# Substitutions in a minibinder against a YkuS family protein

The target was a YkuS family protein from Negativicutes.

Target sequence: MRLISVETGLNEVKAHLKNCGYEVVDMGQCFRPVEATVYTGERSGATYSARSAENTVLVNAAGLTPEQVATELADKI

Starting minibinder: SPENPMKKLVRKIAKSKDPLKLLRKHLKTIKDRKLGRIVLNKEVPKAKDDGDKETFILMTHFLRKQLEKLQQ

Co-folded model of the target and the binder:
Amino acid sequence: MRLISVETGLNEVKAHLKNCGYEVVDMGQCFRPVEATVYTGERSGATYSARSAENTVLVNAAGLTPEQVATELADKI
Amino acid sequence: SPENPMKKLVRKIAKSKDPLKLLRKHLKTIKDRKLGRIVLNKEVPKAKDDGDKETFILMTHFLRKQLEKLQQ
Repeated sequence: MRLISVETGLNEVKAHLKNCGYEVVDMGQCFRPVEATVYTGERSGATYSARSAENTVLVNAAGLTPEQVATELADKI
Repeated sequence: SPENPMKKLVRKIAKSKDPLKLLRKHLKTIKDRKLGRIVLNKEVPKAKDDGDKETFILMTHFLRKQLEKLQQ
């Protein structure tokens, strides 16, 4: 099961990702390694441009529906 | 009033050219769970632009992966 960290307050995103089969944790309460983190930023549209040397994935949910967040995750992890 | 030394270190690392490399250099002296908690609970909500927020999140992921290595 793939572990996804989600920013506090993104409740619809959390619910949708759980329905998709992900294990979802709140970003403020998770201290385990995760495959991706979903957060809300100030920019829209450019959610997957950068990766660390540890190959971690960041998804900016700003302007995205929960379904679009799930699509971005599936494309990148 | 005294500032939390760990919070000061987190901000210094986050403003560097290569935060993950600098975090790696400081790892021997950093309490990994406390750093992750400070970053996630205090610095990420305060970030004013996406670059800083992404940097803080990446630092937390790096720290967690290093902790996992130590537990093996």

All structures and binding outcomes here were computed predictions, with no experiments behind them.

## 1. R24N, G36K and E54V

The binder received R24N in helix 2, G36K in helix 3 and E54V in helix 4, and the predicted outcome was a decline in binding. Neither the start nor this variant could be placed reliably on the target, so contacts offered no explanation. The start remained the parent sequence.

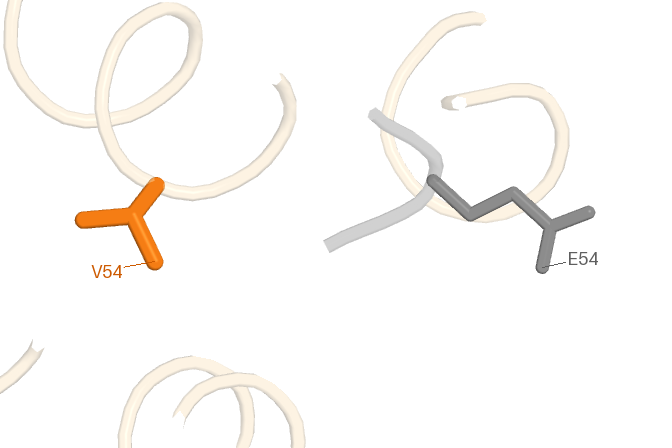
Binder substitution E54V, with the old binder laid onto the new pose, the old side chain gray and the new one orange; target residues, blue elsewhere, were too distant to draw. Dashes in these pictures mark polar contacts in a single prediction; the text goes by what most predictions agree on, which may be fewer bonds.

## 2. R24Y

Predicted binding after R24Y remained comparable. Exchanging a positive charge for an aromatic ring on helix 2 left the binder's placement uncertain, and the substitution was not kept.

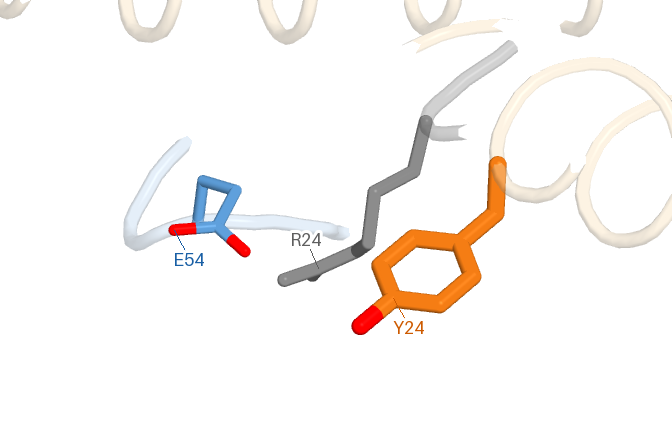
Binder substitution R24Y with target E54.

## 3. R37W, L40H and R64P

With R37W and L40H in helix 3 and R64P in helix 4, the modelled complex seemed more loosely bound. Proline tends to disrupt helices, but without a dependable pose the cause was unclear. All three were dropped.

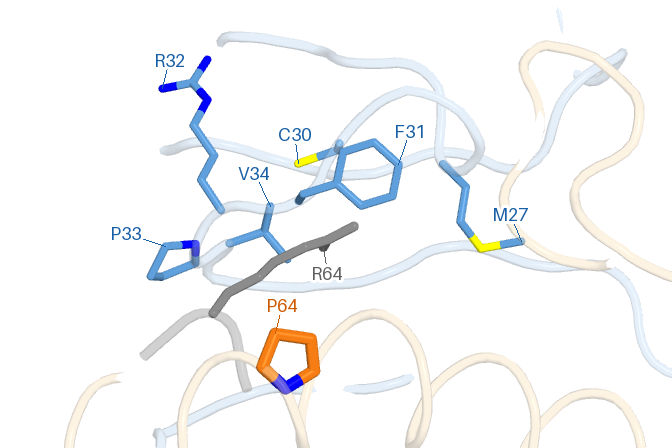
Binder substitution R64P with target M27 and C30 through V34.

## 4. R37I, D50H and E54L

R37I was made in helix 3, along with D50H and E54L in helix 4. The outcome was a large improvement in predicted binding.

A well-defined pose appeared. Binder I37 lay against target F31, and binder L54 against target Y39 and Y48. Binder H50 nestled among target Y39, G41 and Y48, hydrogen bonding to Y39 and the E42 backbone. These aromatic surfaces plausibly suited the new side chains better than the charged set, although no substitution could be credited alone. This became the parent sequence.

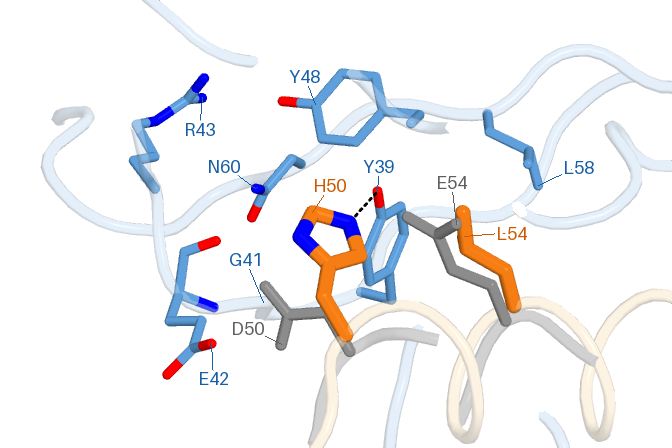
Binder substitutions D50H and E54L with target residues including Y39, G41, E42 and Y48.

## 5. N41I and K65Y

Predicted binding after N41I in helix 3 and K65Y in helix 4 deteriorated sharply. Binder residue 41 left target M27 and G28 for F31, while binder Y65 touched target P33 and E54 but could not replace lysine's salt bridge to that glutamate.

The pose shifted: binder R24 now paired with target E54, and binder K34, I37 and I38 all lost target F31. Giving up that hydrophobic contact may have been the main cost. The parent sequence stood.

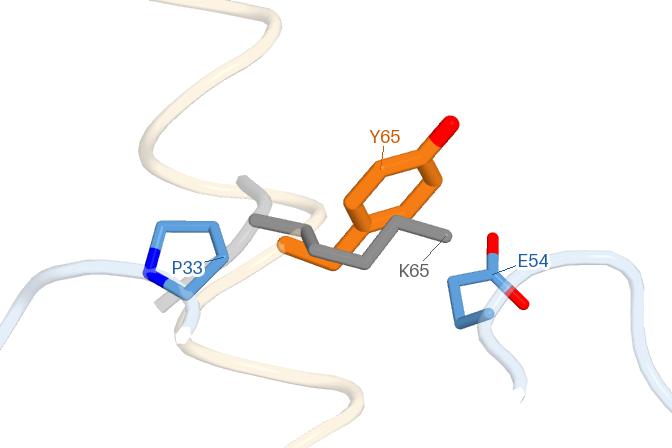
Binder substitution K65Y with target P33 and E54.

## 6. P45V and R64P

With P45V in helix 3 and R64P in helix 4, the predicted complex seemed far more loosely bound. Binder P45 had grazed target E7, whereas valine met G28. Binder R64 had run along target C30 through P33 and hydrogen bonded to the M27 and C30 backbone; proline retained only the contacts with F31 through P33.

Again the pose shifted, and binder K34, I37 and I38 came off target F31. New contacts from binder R24, K42 and K53 apparently did not compensate, and the variant was discarded.

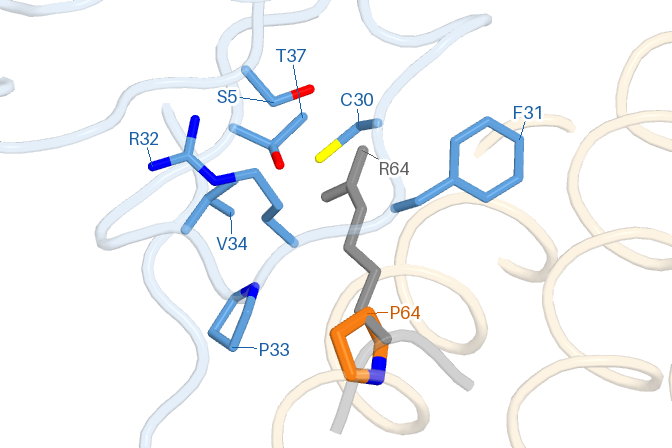
Binder substitution R64P with target S5, C30 through V34, and T37.

## 7. P19W, L54V and L58M

The binder received P19W in helix 2 and L54V and L58M in helix 4, with essentially no change in predicted binding. Binder position 19 made no lasting target contact either way. Binder V54 kept target Y39 and Y48 and added target L58. At binder position 58, methionine reached beyond target E54 to R51, S52 and T56. Touching more residues brought no clear benefit, so the parent sequence stayed.

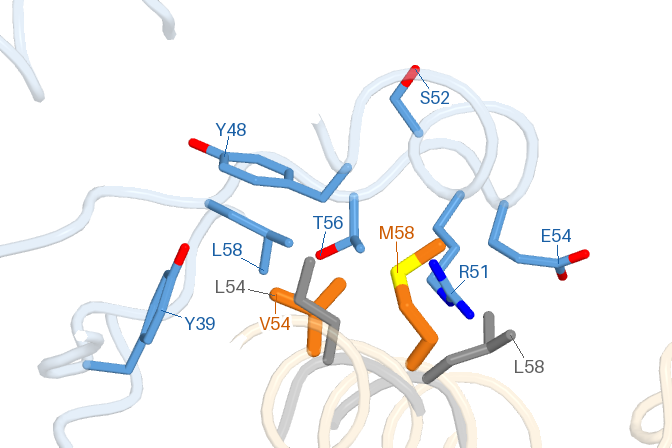
Binder substitutions L58M and L54V with target Y39, Y48, R51, S52, E54, T56 and L58.

## 8. I38K and R64A

Computed binding after I38K in helix 3 and R64A in helix 4 deteriorated greatly. Binder K38 still met target F31, but put a charged group where isoleucine had offered only hydrocarbon. Binder A64 kept target R32 and P33 while giving up arginine's backbone hydrogen bonds and its contacts with C30 and F31. Binder K34 also lost target F31, and binder V44 lost target E7. Either substitution could have contributed, and neither was kept.

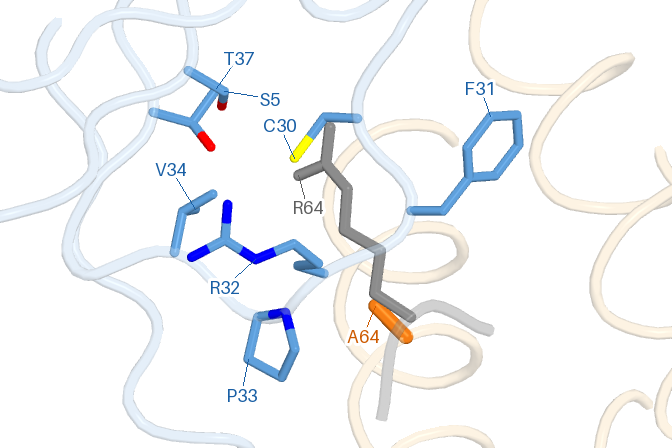
Binder substitution R64A with target residues including C30, F31, R32 and P33.

## 9. L54Y and L67I

With L54Y and L67I, both in helix 4, the modelled complex seemed more loosely bound. Binder Y54 sat against target A50 and L58 instead of Y39 and Y48, and binder H50 also lost target Y48. Binder residue 67 only brushed target F31 before and after. That suggested a poorer fit at the target's tyrosine pair, and the parent sequence was retained.

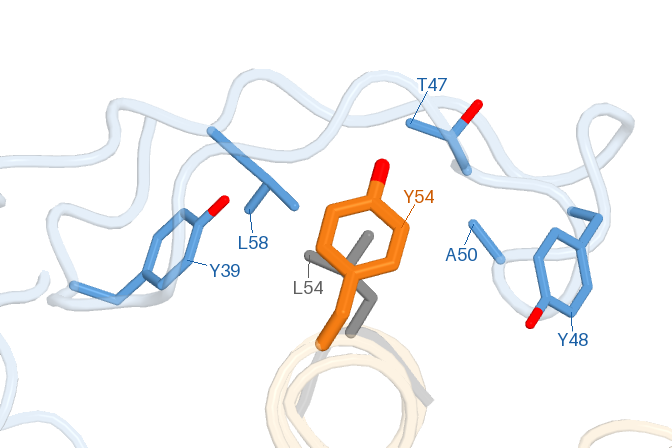
Binder substitution L54Y with target Y39, T47, Y48, A50 and L58.

## 10. N41Y and L54F

N41Y in helix 3 was combined with L54F in helix 4, and the predicted outcome was a large decline. Binder Y41 kept target M27 and G28 and added a hydrogen bond to T8, while binder F54 stayed on target Y39 and Y48. However, binder H50 lost target G41 and Y48, and binder K53 lost target T40. The larger rings may have kept the start of helix 4 from seating closely. Both were dropped.

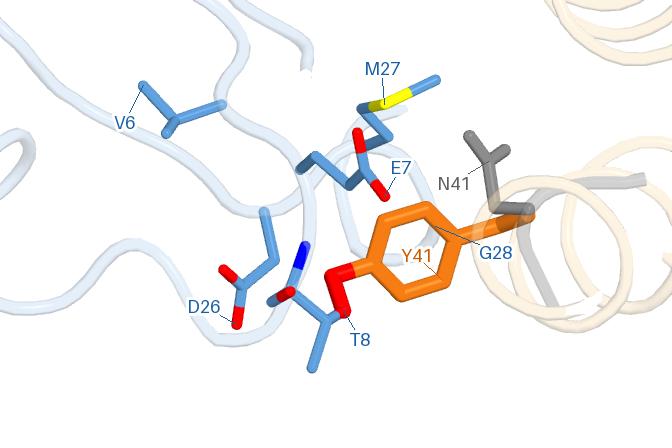
Binder substitution N41Y with target V6 through T8 and D26 through G28.

## 11. I57L

Predicted binding after I57L in helix 4 improved. Leucine kept target M27 and Y39 and traded target T37 for target L58. Binder H50, K53 and L58 gained contacts with target E42, G41 and L58, respectively. In exchange, binder H50 lost target Y48, and target E7 lost its contact with binder V44 and its salt bridge to binder K53.

The two side chains are the same size, so moving the branch away from the backbone probably gave a better fit to this hydrophobic patch. The variant became the parent sequence.

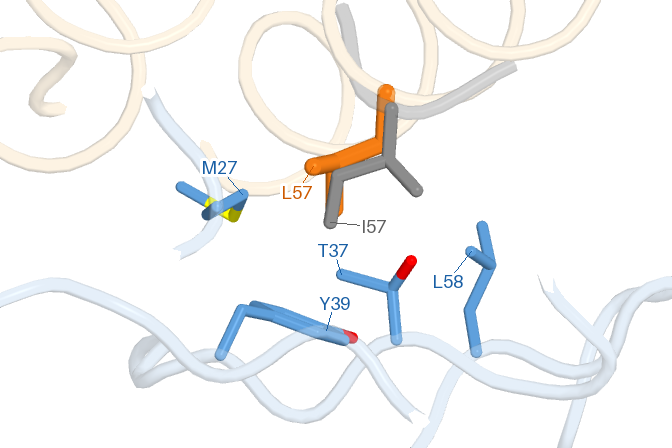
Binder substitution I57L with target M27, T37, Y39 and L58.

## 12. P45E

With P45E in helix 3, the computed complex seemed far more loosely bound, and no reliable pose remained. Binder P45 had only skimmed target E7, but a glutamate there could have repelled that acidic side chain. Removing proline might also have reshaped the helix. The substitution was rejected.

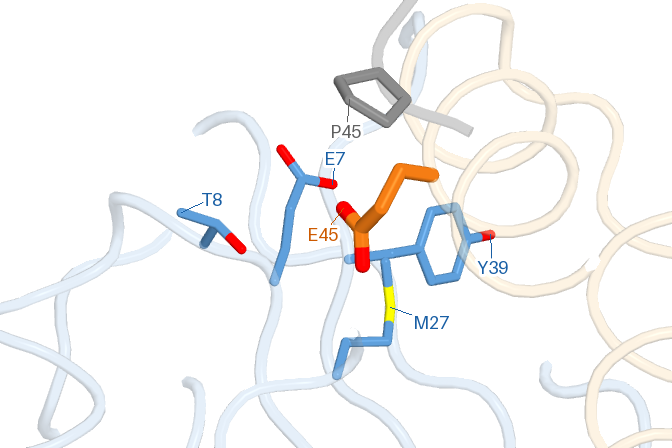
Binder substitution P45E, laid onto the parent's pose, with target E7, T8, M27 and Y39.

## 13. I37L and K53Q

The binder received I37L in helix 3 and K53Q in helix 4. The outcome was a steep decline in predicted binding, with the placement now uncertain. In the parent sequence, binder I37 had rested on target F31, and binder K53 had lain along target T40 and G41, hydrogen bonding to the T40 backbone. Either the altered shape or the lost charge could have mattered. Neither was carried forward.

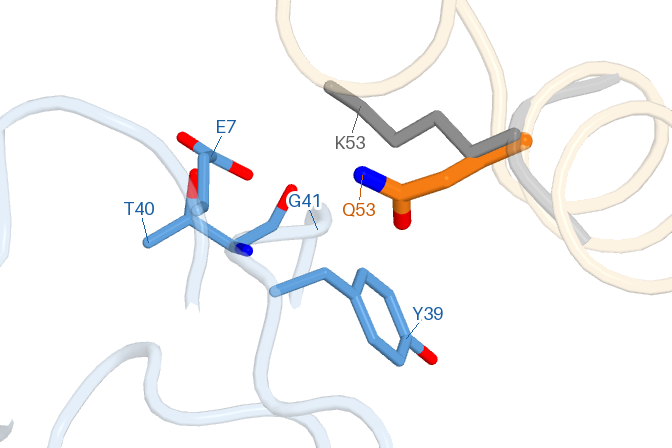
Binder substitution K53Q, laid onto the parent's pose, with target E7, Y39, T40 and G41.

## 14. L54E and R64A

Predicted binding after L54E and R64A, both in helix 4, improved. Binder L54 had touched only target Y39. Glutamate, the starting residue here, contacted target Y39, Y48 and L58, hydrogen bonded to both tyrosines and formed a salt bridge with target R51. Binder K48 and H50 gained main-chain hydrogen bonds with the backbone of target E42, although H50 lost its hydrogen bond to target Y39 and binder N41 lost target G28.

Binder A64 again gave up arginine's hydrogen bonds and kept only target R32 and P33. The glutamate's polar network therefore looked the likelier source of the gain, though neither substitution was tested alone. Both entered the parent sequence.

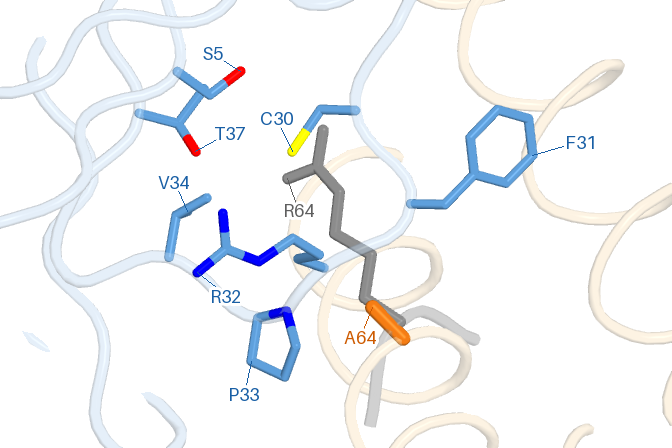
Binder substitution R64A with target S5, C30 through V34, and T37.

## 15. L20F and N41D

With L20F in helix 2 and N41D in helix 3, the modelled complex seemed much more loosely bound. Binder F20 scarcely reached target E54, where leucine had rested. Binder D41 touched target G28 but lacked asparagine's hydrogen bond to the M27 backbone, presumably because a carboxylate cannot donate one. Binder V44 lost target M27, and the main-chain pairing with target E42 disappeared. The parent sequence stood.

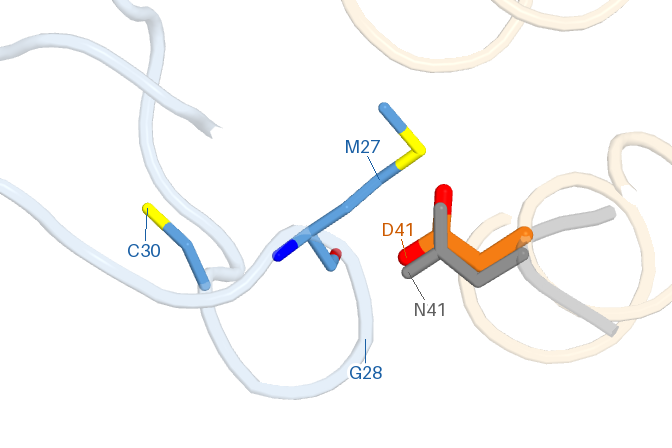
Binder substitution N41D with target M27, G28 and C30.

## 16. H50K, E54F and A64Y

H50K, E54F and A64Y were made in helix 4, and the predicted outcome was a large decline with no trustworthy pose. Binder H50 had fitted against target Y39 and the loop from G41 to Y48, binder E54 had bonded to target Y39, Y48 and R51, and binder A64 had touched target R32 and P33. Phenylalanine could not supply glutamate's polar bonds and lysine lacked histidine's ring, but the individual effects were unresolved. The variant was discarded.

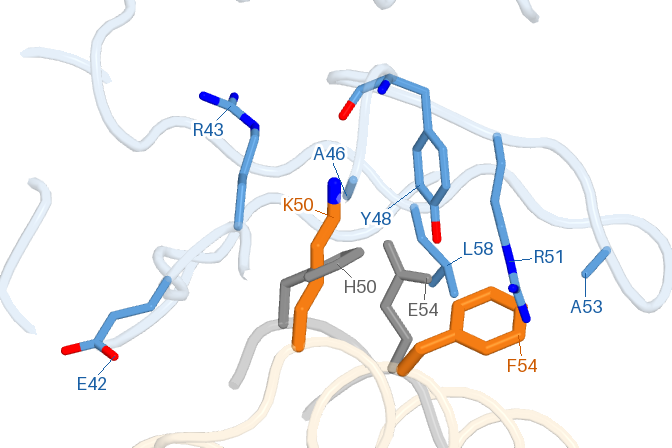
Binder substitutions H50K and E54F, laid onto the parent's pose, with target residues including E42, Y48 and R51.

## 17. V44M and L58V

Computed binding after V44M in helix 3 and L58V in helix 4 deteriorated severely, and the binder could no longer be placed with confidence. Binder V44 had touched target M27, and binder L58 had covered target A53, E54 and L58. Methionine may have been too long for the first site, or valine too short for the second. Neither was kept.

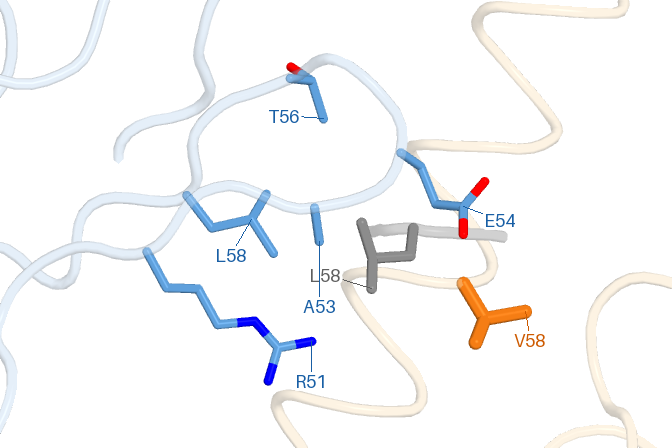
Binder substitution L58V, laid onto the parent's pose, with target R51, A53, E54, T56 and L58.

## 18. E54I, H61R and A64I

With E54I, H61R and A64I in helix 4, the predicted complex seemed far more loosely bound. Binder I54 still touched target Y39, Y48 and L58, but without hydrogen bonds or a salt bridge. Binder R61 hydrogen bonded to target T37 and the V34 backbone instead of the target E54 backbone, and binder I64 added target F31.

Despite new hydrogen bonds from binder H50 and T55, the main-chain pairing with target E42 was lost. This was consistent with binder E54 supporting that region, though the other substitutions could have contributed. The parent sequence stayed.

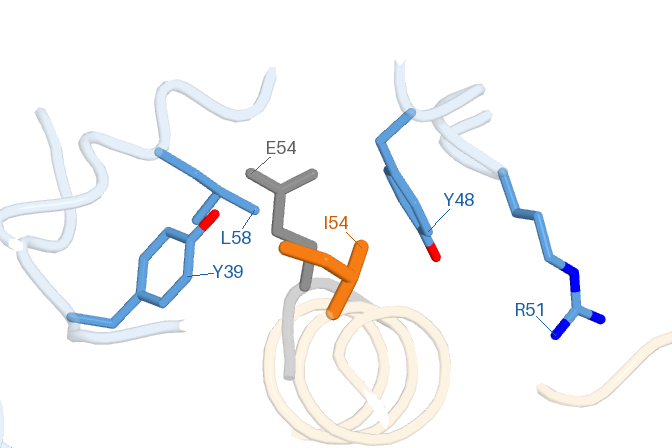
Binder substitution E54I with target Y39, Y48, R51 and L58.

## 19. P45E

P45E was made again, now in the parent sequence from variant 14, and the predicted outcome was a large decline. As before, replacing a proline in marginal contact with target E7 left no dependable pose. Charge repulsion or an altered helix 3 remained plausible causes, and the substitution was dropped.

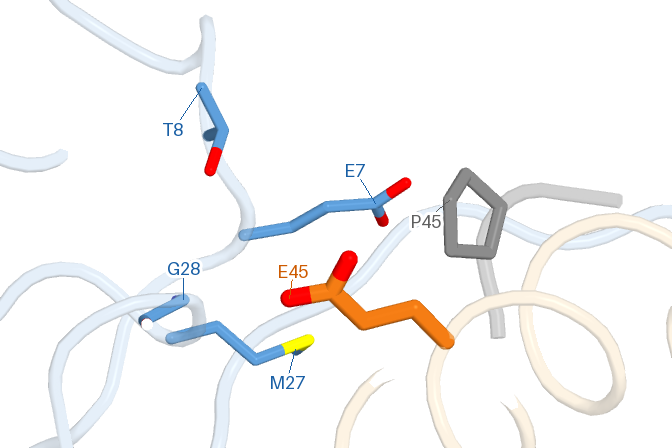
Binder substitution P45E, laid onto the parent's pose, with target E7, T8, M27 and G28.

## The best design and what the predictions favored

Variant 14 was the best overall, with far better predicted binding than the start. It carried R37I, D50H, I57L and R64A, with binder position 54 back at glutamate.

Final sequence: SPENPMKKLVRKIAKSKDPLKLLRKHLKTIKDRKLGIIVLNKEVPKAKDHGDKETFLLMTHFLAKQLEKLQQ

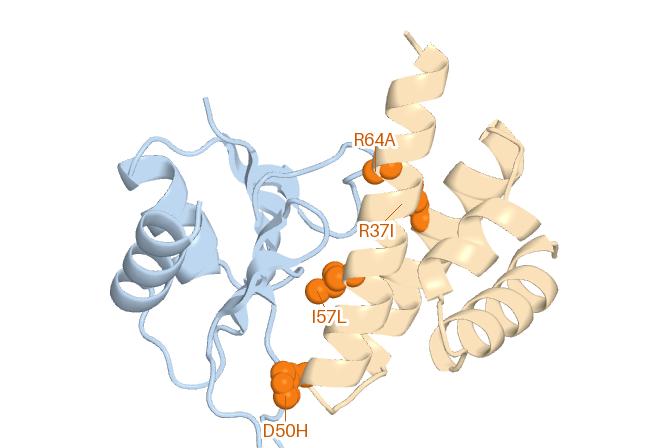
The final complex, with the target pale blue, the binder pale orange and side chains that differ from the start as orange spheres.

The predictions favored an interface carried mainly by helix 4. Histidine at binder position 50 fitted the target loop around E42, lysine at 53 met target E7 and T40, and glutamate at 54 bonded to target Y39, Y48 and R51. Leucines at binder positions 57 and 58 covered target M27, Y39, A53 and L58. Farther along, binder H61 and K65 hydrogen bonded to the target E54 backbone, and alanine sufficed at binder position 64 alongside binder E54.

On helix 3, the favored arrangement had isoleucines at 37 and 38 against target F31, an asparagine at 41 bonding to the target M27 backbone, a compact valine at 44 and proline at 45.

The clearest thing to avoid was glutamate at binder position 45. Variants with an aromatic residue at binder position 54, proline at 64, lysine at 38 or a replacement for N41 also fared worse, though always alongside other substitutions. Added contacts did not rescue predicted binding when helix 3 lost its hold on target F31 or the binder lost its main-chain pairing with target E42.